# Fitting an antibody to a DUF3846 protein

How do you bind a surface where greasy side chains, aromatic rings and acids sit side by side? Covering the nonpolar parts releases water, but burying a polar group without a partner costs energy. That is the problem posed by a DUF3846 domain-containing protein from Bacteroidales. All structures and binding effects here are computed, and none has been measured.

The target sequence: MATLIKADGTQTVVHPQAGIGKKFTLKEMQTFVDGYVQYIYLESGKIAVVNEEGRIIGLKPNARASLVTGYNLVGDVLICDNGELD

The starting antibody Fv: VH: EVQLQQSGPGLVKPSQTLSLTCAISGDSISSKGTVWNWIRQSPSRGLEWLGRTYYYFEWQNDYAVSVKSRITINPDTSKNQFSLQLNSVTPEDTAVYYCARLLIILLSGGGTKLKMVWGQGTMVTVSS VL: QAVVTQPASVSGSPGQSITISCTGTSSDIVRFDRISWYQQHPGKAPKLIIYEVSNRSSGISYRFSGSKSGNTASLTISGLQAEDEANYYCSSSPTKMSFGGGTKVTVL

Predicted complex (target, then binder):
Amino acid sequence: MATLIKADGTQTVVHPQAGIGKKFTLKEMQTFVDGYVQYIYLESGKIAVVNEEGRIIGLKPNARASLVTGYNLVGDVLICDNGELD
Amino acid sequence: EVQLQQSGPGLVKPSQTLSLTCAISGDSISSKGTVWNWIRQSPSRGLEWLGRTYYYFEWQNDYAVSVKSRITINPDTSKNQFSLQLNSVTPEDTAVYYCARLLIILLSGGGTKLKMVWGQGTMVTVSS
Amino acid sequence: QAVVTQPASVSGSPGQSITISCTGTSSDIVRFDRISWYQQHPGKAPKLIIYEVSNRSSGISYRFSGSKSGNTASLTISGLQAEDEANYYCSSSPTKMSFGGGTKVTVL
Repeated sequence: MATLIKADGTQTVVHPQAGIGKKFTLKEMQTFVDGYVQYIYLESGKIAVVNEEGRIIGLKPNARASLVTGYNLVGDVLICDNGELD
Repeated sequence: EVQLQQSGPGLVKPSQTLSLTCAISGDSISSKGTVWNWIRQSPSRGLEWLGRTYYYFEWQNDYAVSVKSRITINPDTSKNQFSLQLNSVTPEDTAVYYCARLLIILLSGGGTKLKMVWGQGTMVTVSS
Repeated sequence: QAVVTQPASVSGSPGQSITISCTGTSSDIVRFDRISWYQQHPGKAPKLIIYEVSNRSSGISYRFSGSKSGNTASLTISGLQAEDEANYYCSSSPTKMSFGGGTKVTVL
């Protein structure tokens, strides 16, 4: 199960286009975060997928994703299981 | 059109500090989506990224692990330039040093467009 | 930091097509959509010619094309010309540039 936490504070459950139990494609993840992806491995065993260039291009801080993950994150953030990534 | 002009001494003694400056024309150092880099090139190591500076609420720096303990990159907004200082140099730091501007433009649909401009290069020799 | 490897040299005759490979050796293989290519003539700074695998920089001839398959990206130069003789570098990251060792292209 994957959660998209937007910088505006909203949060939604999302699934791979290929279906539940499948993996997100790199292009899908890039669309979620508006650019190239960087993985942050969380203590929970989940992964935060973020925009690799988010600070450089001036994306807004994501207070909710930062609180949930313990990192200072910017832009929209996808939280997912390791098995949902290729 | 953006241009980068480098300046600084070409000869530095071992244990001294290498200091170079990159002057920017045709753009502001504070422009959104821009990253200001230092890269060096030597026959033995090829092209090697050293570090960058960029603005996000305040100036941010990232340095290559190999030089992190010795490097400082400083923006100067009043002069529209940025500098490289590399402390405690050895002959292994002999290289051509380049500054480079990377502009990252976010496109709709999640793609990016990249534009890059390089300075002319400065040959720096570290020798007694 | 991701390591990429390139052949040391590639040669071709005028008018032919040549291909330069760039192979990833780490987790960056999974995100190989970020490969960039640089051209460097002797005595000059490198020039970004291809970014994000296949996007040509402004002003770059359609004779230059990029592609990827698995953990290998390729730069193809079709219609080889004398001015294409240069060193070519790939990089696995556009922002924290991790350069390959470079490939010298010789036009015979």

Numbering runs sequentially along each chain. Antibody residues are labelled heavy or light, and unlabelled residues belong to the target. Each trial mutates the working design, the best one so far.

## Trial 1: heavy G33M, heavy Y56D, light T95N

Heavy Gly33 makes a backbone hydrogen bond with Ile56, and light Thr95 touches Glu53. Heavy Tyr56 lies against Arg55, Gly58 and Val74 and hydrogen-bonds to the Leu59 backbone. With all three replaced, predicted binding suffers badly. No reliable pose emerges, so the loss cannot be traced to any one mutation.

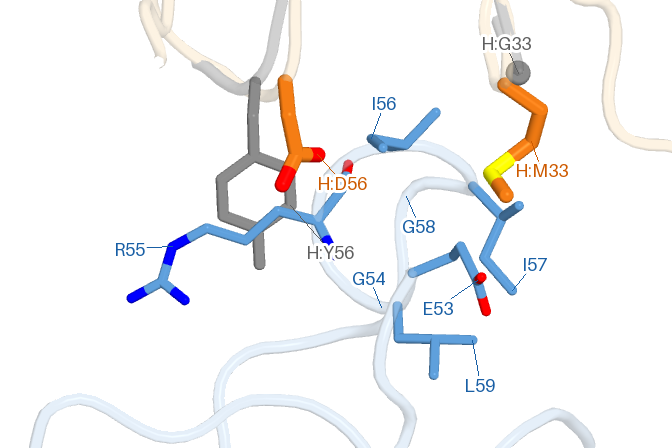
Heavy Y56D and G33M overlaid on the earlier pose near target Arg55, Ile56 and Leu59, with old side chains gray, new ones orange and the target blue. Throughout, dashed lines are the polar contacts of just the one model drawn; only those that persist from model to model count as bonds in the text.

## Trial 2: heavy Y56F

This removes only the hydroxyl from the tyrosine that bonds to the Leu59 backbone. After Y56F, the predicted affinity is far lower, and the pose is uncertain. The ring alone seems insufficient, probably because the hydroxyl fixes it in place.

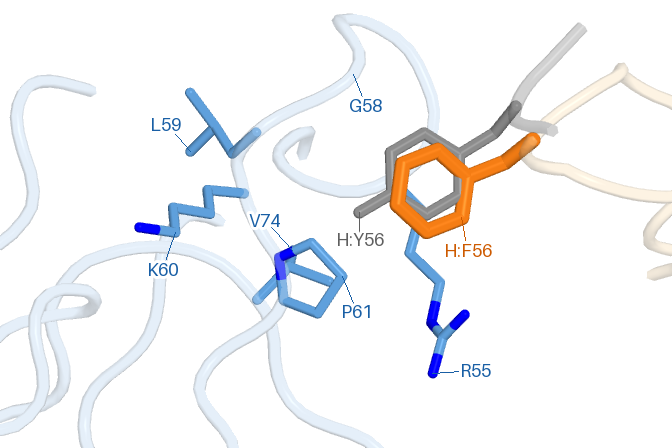
Heavy Y56F beside target Arg55, Gly58, Leu59 and Val74.

## Trial 3: light V30R

Light Val30, in CDR-L1, only grazes Leu26. The modelled interaction of the V30R variant gains greatly in strength, and this becomes the working design.

The arginine forms a salt bridge with Asp86, likely because it has the reach and charge that valine lacks. Elsewhere, heavy Gly109 gains a backbone hydrogen bond to Thr31, heavy Leu114 meets Tyr36 and light Phe32 meets Val37, while light Arg34 leaves Tyr36.

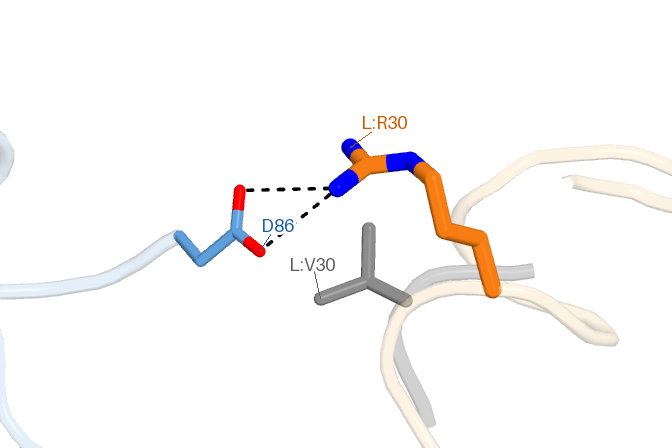
Light V30R with target Asp86.

## Trial 4: light D33Y

Light Asp33 rests against Leu26. Here it becomes tyrosine, and what follows for predicted binding is impairment.

The ring keeps Leu26, adds Val37 and hydrogen-bonds to the Val37 backbone. However, light Phe32 loses Val37 and Tyr39, and light Arg30 trades its salt bridge for Tyr39 and Tyr41. With these neighbours, the rearrangement may cost more than the ring gains.

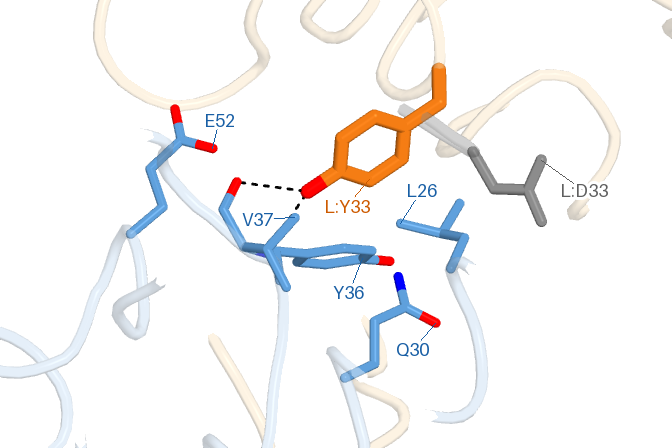
Light D33Y near target Leu26, Tyr36 and Val37.

## Trial 5: heavy V35T, light R34L, light P94A

Heavy Val35 touches Ile56, and light Pro94 touches Tyr36. Light Arg34 bonds to the Val37 backbone and pairs with the target's Glu52. After these mutations, the binder is expected to hold on far more loosely than the working design. No dependable pose results. Losing the charge pair is a plausible cause, though it is not tested alone.

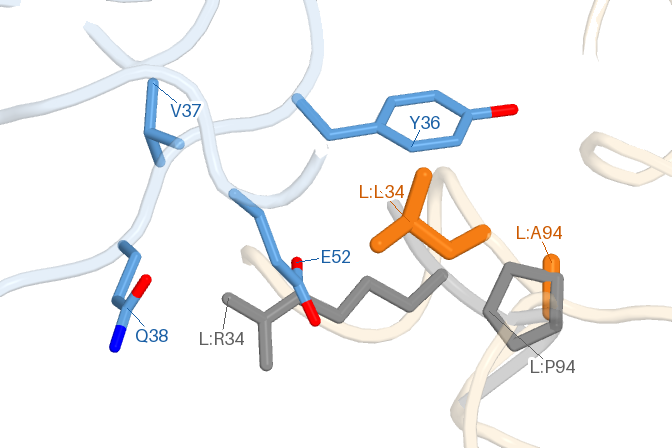
Light R34L and P94A near target Tyr36, Val37 and Glu52.

## Trial 6: heavy F57Y

Heavy Phe57, in CDR-H2, sits against Pro61. With F57Y, predicted binding is essentially unaffected, and the working design stays. Tyrosine keeps the proline contact, though heavy Leu114 slips off Tyr36. The ring seems to be what matters, with the hydroxyl adding little.

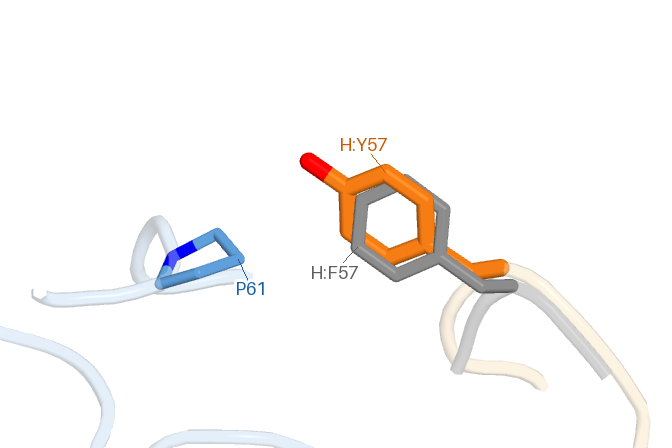
Heavy F57Y beside target Pro61.

## Trial 7: heavy T34Y, light E52W

Heavy Thr34 brushes Ile56, while light Glu52 touches and hydrogen-bonds to Tyr36. After both become aromatic, the computed affinity is much lower.

The new tyrosine finds no stable partner, and the tryptophan touches Tyr36 without the hydrogen bond. Heavy Gly109 and heavy Leu114 lose their contacts, despite some gains elsewhere. Added bulk may be unsettling CDR-H3.

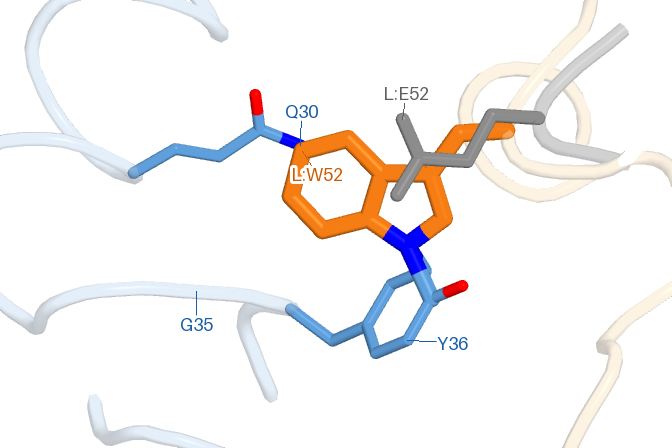
Light E52W near target Gln30, Gly35 and Tyr36.

## Trial 8: heavy K32R, heavy F57Y

Heavy Lys32 lies against Ile57 and Gly58, and heavy Phe57 against Pro61. This variant's predicted interaction keeps roughly the strength of the working design, and it is not adopted. Arginine retains only Ile57, while tyrosine retains Pro61. Neither basic residue forms a salt bridge here, which may be why they seem interchangeable.

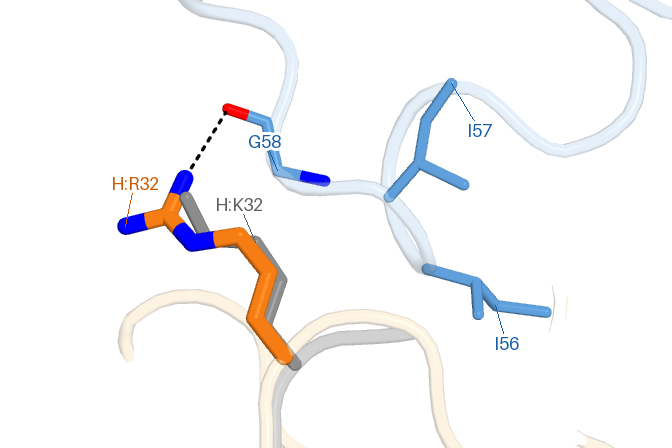
Heavy K32R near target Ile56, Ile57 and Gly58.

## Trial 9: heavy Y56T, heavy L106P, light R30T

Heavy Tyr56 bonds to the Leu59 backbone, heavy Leu106 touches Asp34, and light Arg30 pairs with Asp86. All three change, and what follows for modelled binding is severe impairment.

The pose shifts. Heavy Thr56 bonds to the Arg55 backbone, heavy Pro106 touches Ile57, and light Thr30 meets Val37 and Tyr39. The salt bridge from heavy Arg52 to Glu53 also disappears. The shorter side chains probably cannot span the original gaps.

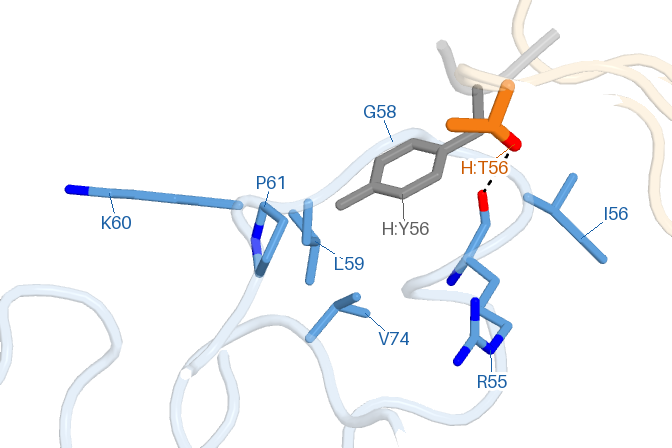
Heavy Y56T near target Arg55, Gly58 and Leu59.

## Trial 10: heavy G33S, heavy L106R

Heavy Gly33 bonds backbone to backbone with Ile56, and heavy Leu106, in CDR-H3, lies against Asp34. After these mutations, the binder is predicted to hold on more tightly, and both enter the working design.

Serine preserves the backbone bond and adds contact with Ile57. Arginine forms a salt bridge with Asp34 and also touches Ile57. A positive charge should suit that acid better than leucine does, but the pair shares the credit.

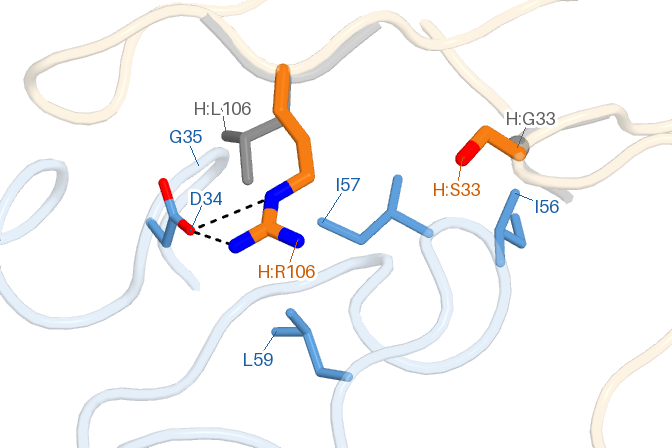
Heavy L106R and G33S near target Asp34, Ile56 and Ile57.

## Trial 11: heavy S33G, heavy L103E, heavy T112R

Heavy Ser33 contacts Ile56 and Ile57, heavy Leu103 has no lasting partner, and heavy Thr112 touches Tyr36. With all three mutated, predicted binding is about unchanged, so the working design stands.

Glycine gives up Ile57, and the glutamate finds no partner. Heavy Arg112 touches Gly35 and Tyr36 and pairs with Glu53, but heavy Arg52 and light Thr95 lose their bonds to that acid. The new salt bridge may simply replace existing interactions.

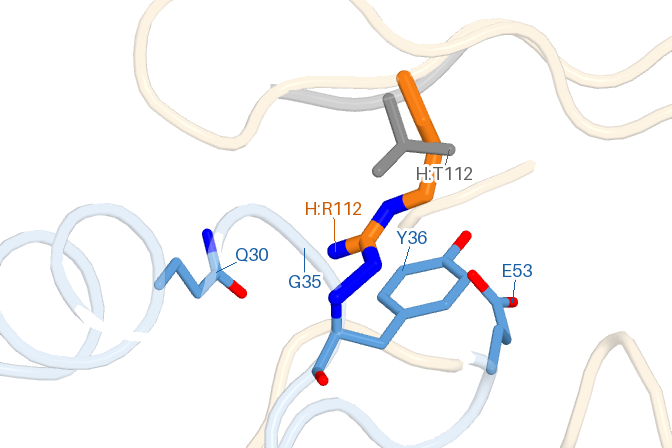
Heavy T112R near target Gly35, Tyr36 and Glu53.

## Trial 12: light R31Y

Light Arg31 hydrogen-bonds to the backbone of Asp86. After R31Y, the expected affinity is lower. Tyrosine merely rests against Asp86, and light Arg30 loses its salt bridge there. In this version of the loop, the ring apparently fails to make up for two polar interactions.

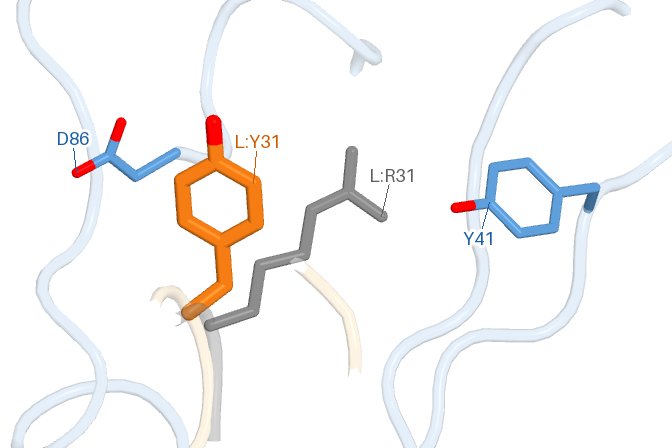
Light R31Y near target Tyr41 and Asp86.

## Trial 13: light I29V, light R31Y, light D33Y

Light Ile29 makes no regular target contact, light Arg31 bonds to the Asp86 backbone, and light Asp33 touches Leu26. The triple variant's modelled interaction gains strength, and it becomes the working design.

Light Tyr31 now lies on Gln38 and Tyr39, bonding to the Tyr39 backbone. Light Tyr33 covers Leu26, Tyr36 and Val37, bonding to the Val37 backbone. Light Arg30 reaches Tyr39 and Tyr41, while light Phe32 loses its contacts and light Arg34 its backbone bond.

Each tyrosine lowered predicted binding when tried alone. Together they may let CDR-L1 settle along the target's strand. Light Val29 stays off the target, but could help shape the loop.

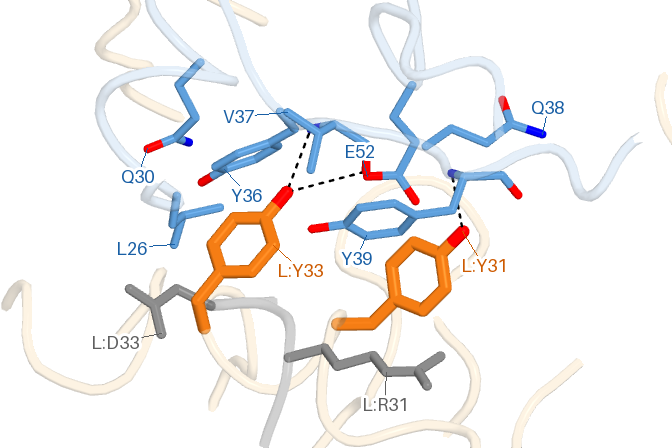
Light R31Y and D33Y near target Leu26, Val37, Gln38 and Tyr39, with the old binder overlaid on the new pose.

## Trial 14: heavy Y56F

Heavy Tyr56 now packs against Leu59 as well as bonding to its backbone. The hydroxyl is removed, and what follows for computed binding is impairment.

Phenylalanine keeps Arg55, Gly58 and Val74 but loses Leu59 entirely, supporting the idea that the hydroxyl anchors this ring. The penalty is milder than in trial 2, perhaps because the rest of the interface now offers more support.

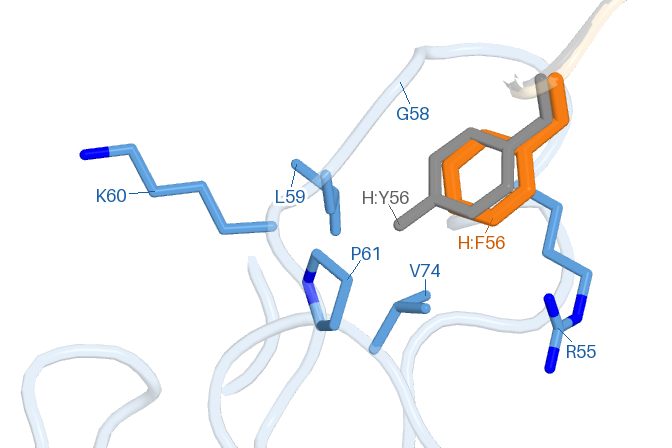
Heavy Y56F near target Arg55, Gly58, Leu59 and Val74.

## Trial 15: heavy G110T, light E52F

Heavy Gly110 skims Gln30, Thr31, Asp34 and Gly35, and light Glu52 touches Tyr36. After these mutations, the binder is predicted to hold on much more loosely.

Threonine meets Thr31 and phenylalanine keeps Tyr36, but heavy Gly109 loses Thr31, and heavy Leu114 and light Arg34 lose Tyr36. As in trial 7, an aromatic at light 52 accompanies lost CDR-H3 contacts. Crowding is plausible, and either mutation could cause it.

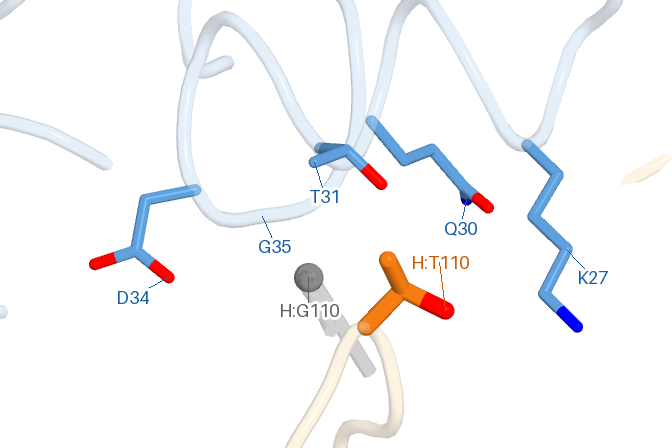
Heavy G110T near target Gln30, Thr31, Asp34 and Gly35.

## Trial 16: heavy T34N, heavy F57D, heavy G109Y

Heavy Thr34 grazes Ile56, heavy Phe57 covers Pro61, and heavy Gly109 bonds through its backbone to Thr31. With these three replaced, predicted binding suffers.

Asparagine still only grazes Ile56, and heavy Tyr109 makes backbone bonds to both Lys27 and Thr31. Aspartate abandons Pro61. The missing ring may outweigh the added bond, although no variant separates them.

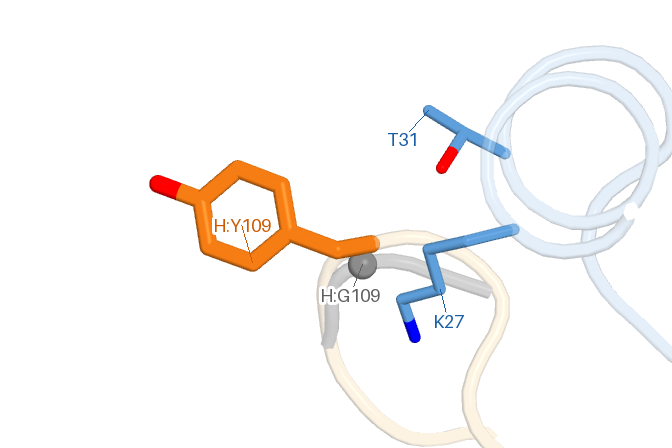
Heavy G109Y beside target Lys27 and Thr31.

## Trial 17: light R30L

By now, light Arg30 lies on Tyr39 and Leu85 and hydrogen-bonds to Tyr41 and Asn82, including the Asn82 backbone. After R30L, the predicted affinity is lower.

Leucine keeps only Tyr39, and light Tyr31 loses its hold on Gln38 and Tyr39. Arginine's length and hydrogen-bond donors seem to steady the neighbouring loop, even without the earlier salt bridge.

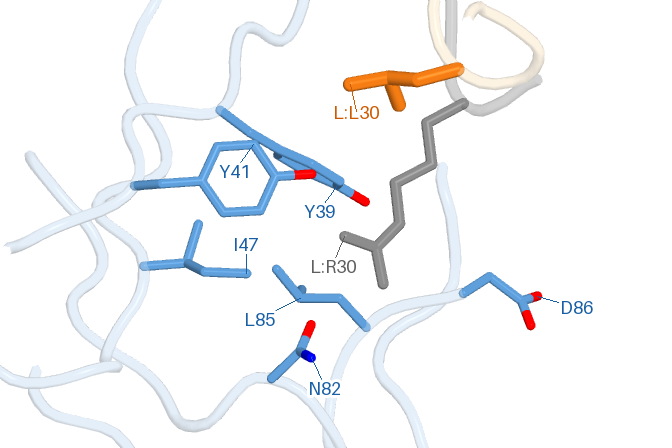
Light R30L near target Tyr39, Tyr41, Asn82 and Leu85.

## What this target wants

The best design comes from trial 13 and carries heavy G33S and L106R with light I29V, V30R, R31Y and D33Y. It is predicted to bind far better than the start, with a confidently modelled interface.

Its sequence: VH: EVQLQQSGPGLVKPSQTLSLTCAISGDSISSKSTVWNWIRQSPSRGLEWLGRTYYYFEWQNDYAVSVKSRITINPDTSKNQFSLQLNSVTPEDTAVYYCARLLIIRLSGGGTKLKMVWGQGTMVTVSS VL: QAVVTQPASVSGSPGQSITISCTGTSSDVRYFYRISWYQQHPGKAPKLIIYEVSNRSSGISYRFSGSKSGNTASLTISGLQAEDEANYYCSSSPTKMSFGGGTKVTVL

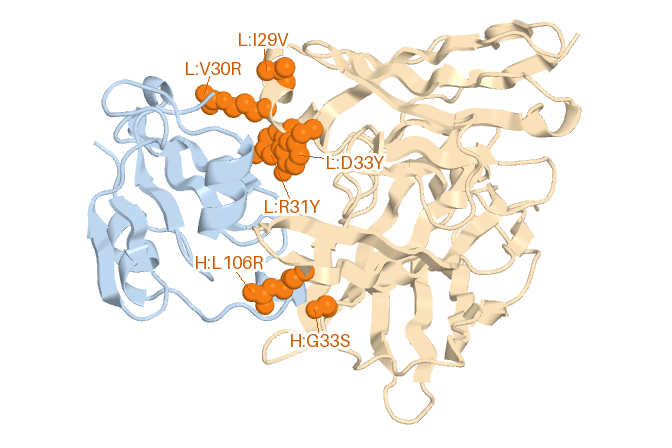
The final complex, with the target pale blue, the binder pale orange and the mutated side chains as orange spheres.

The predictions favor side chains that both pack and hydrogen-bond. The clearest cases are tyrosine at heavy 56, bonded to the Leu59 backbone, and arginine at light 30. Tyrosines at light 31 and 33 suit the strand from Val37 to Tyr39, but were favored only together and alongside light Val29.

The target's acids are met by arginines: heavy 106 for Asp34, heavy 52 for Glu53 and light 34 for Glu52. Heavy Val35, Tyr54 and Ile104 cover Ile56, with a small residue at heavy 33 making the backbone bond. Either phenylalanine or tyrosine at heavy 57 serves for Pro61.

The predictions argue against removing the heavy Tyr56 hydroxyl, shortening light Arg30 or adding either CDR-L1 tyrosine alone. More tentatively, since these changes came only in combinations, they discourage aromatics at light 52, added bulk at heavy 110 and an acid at heavy 57.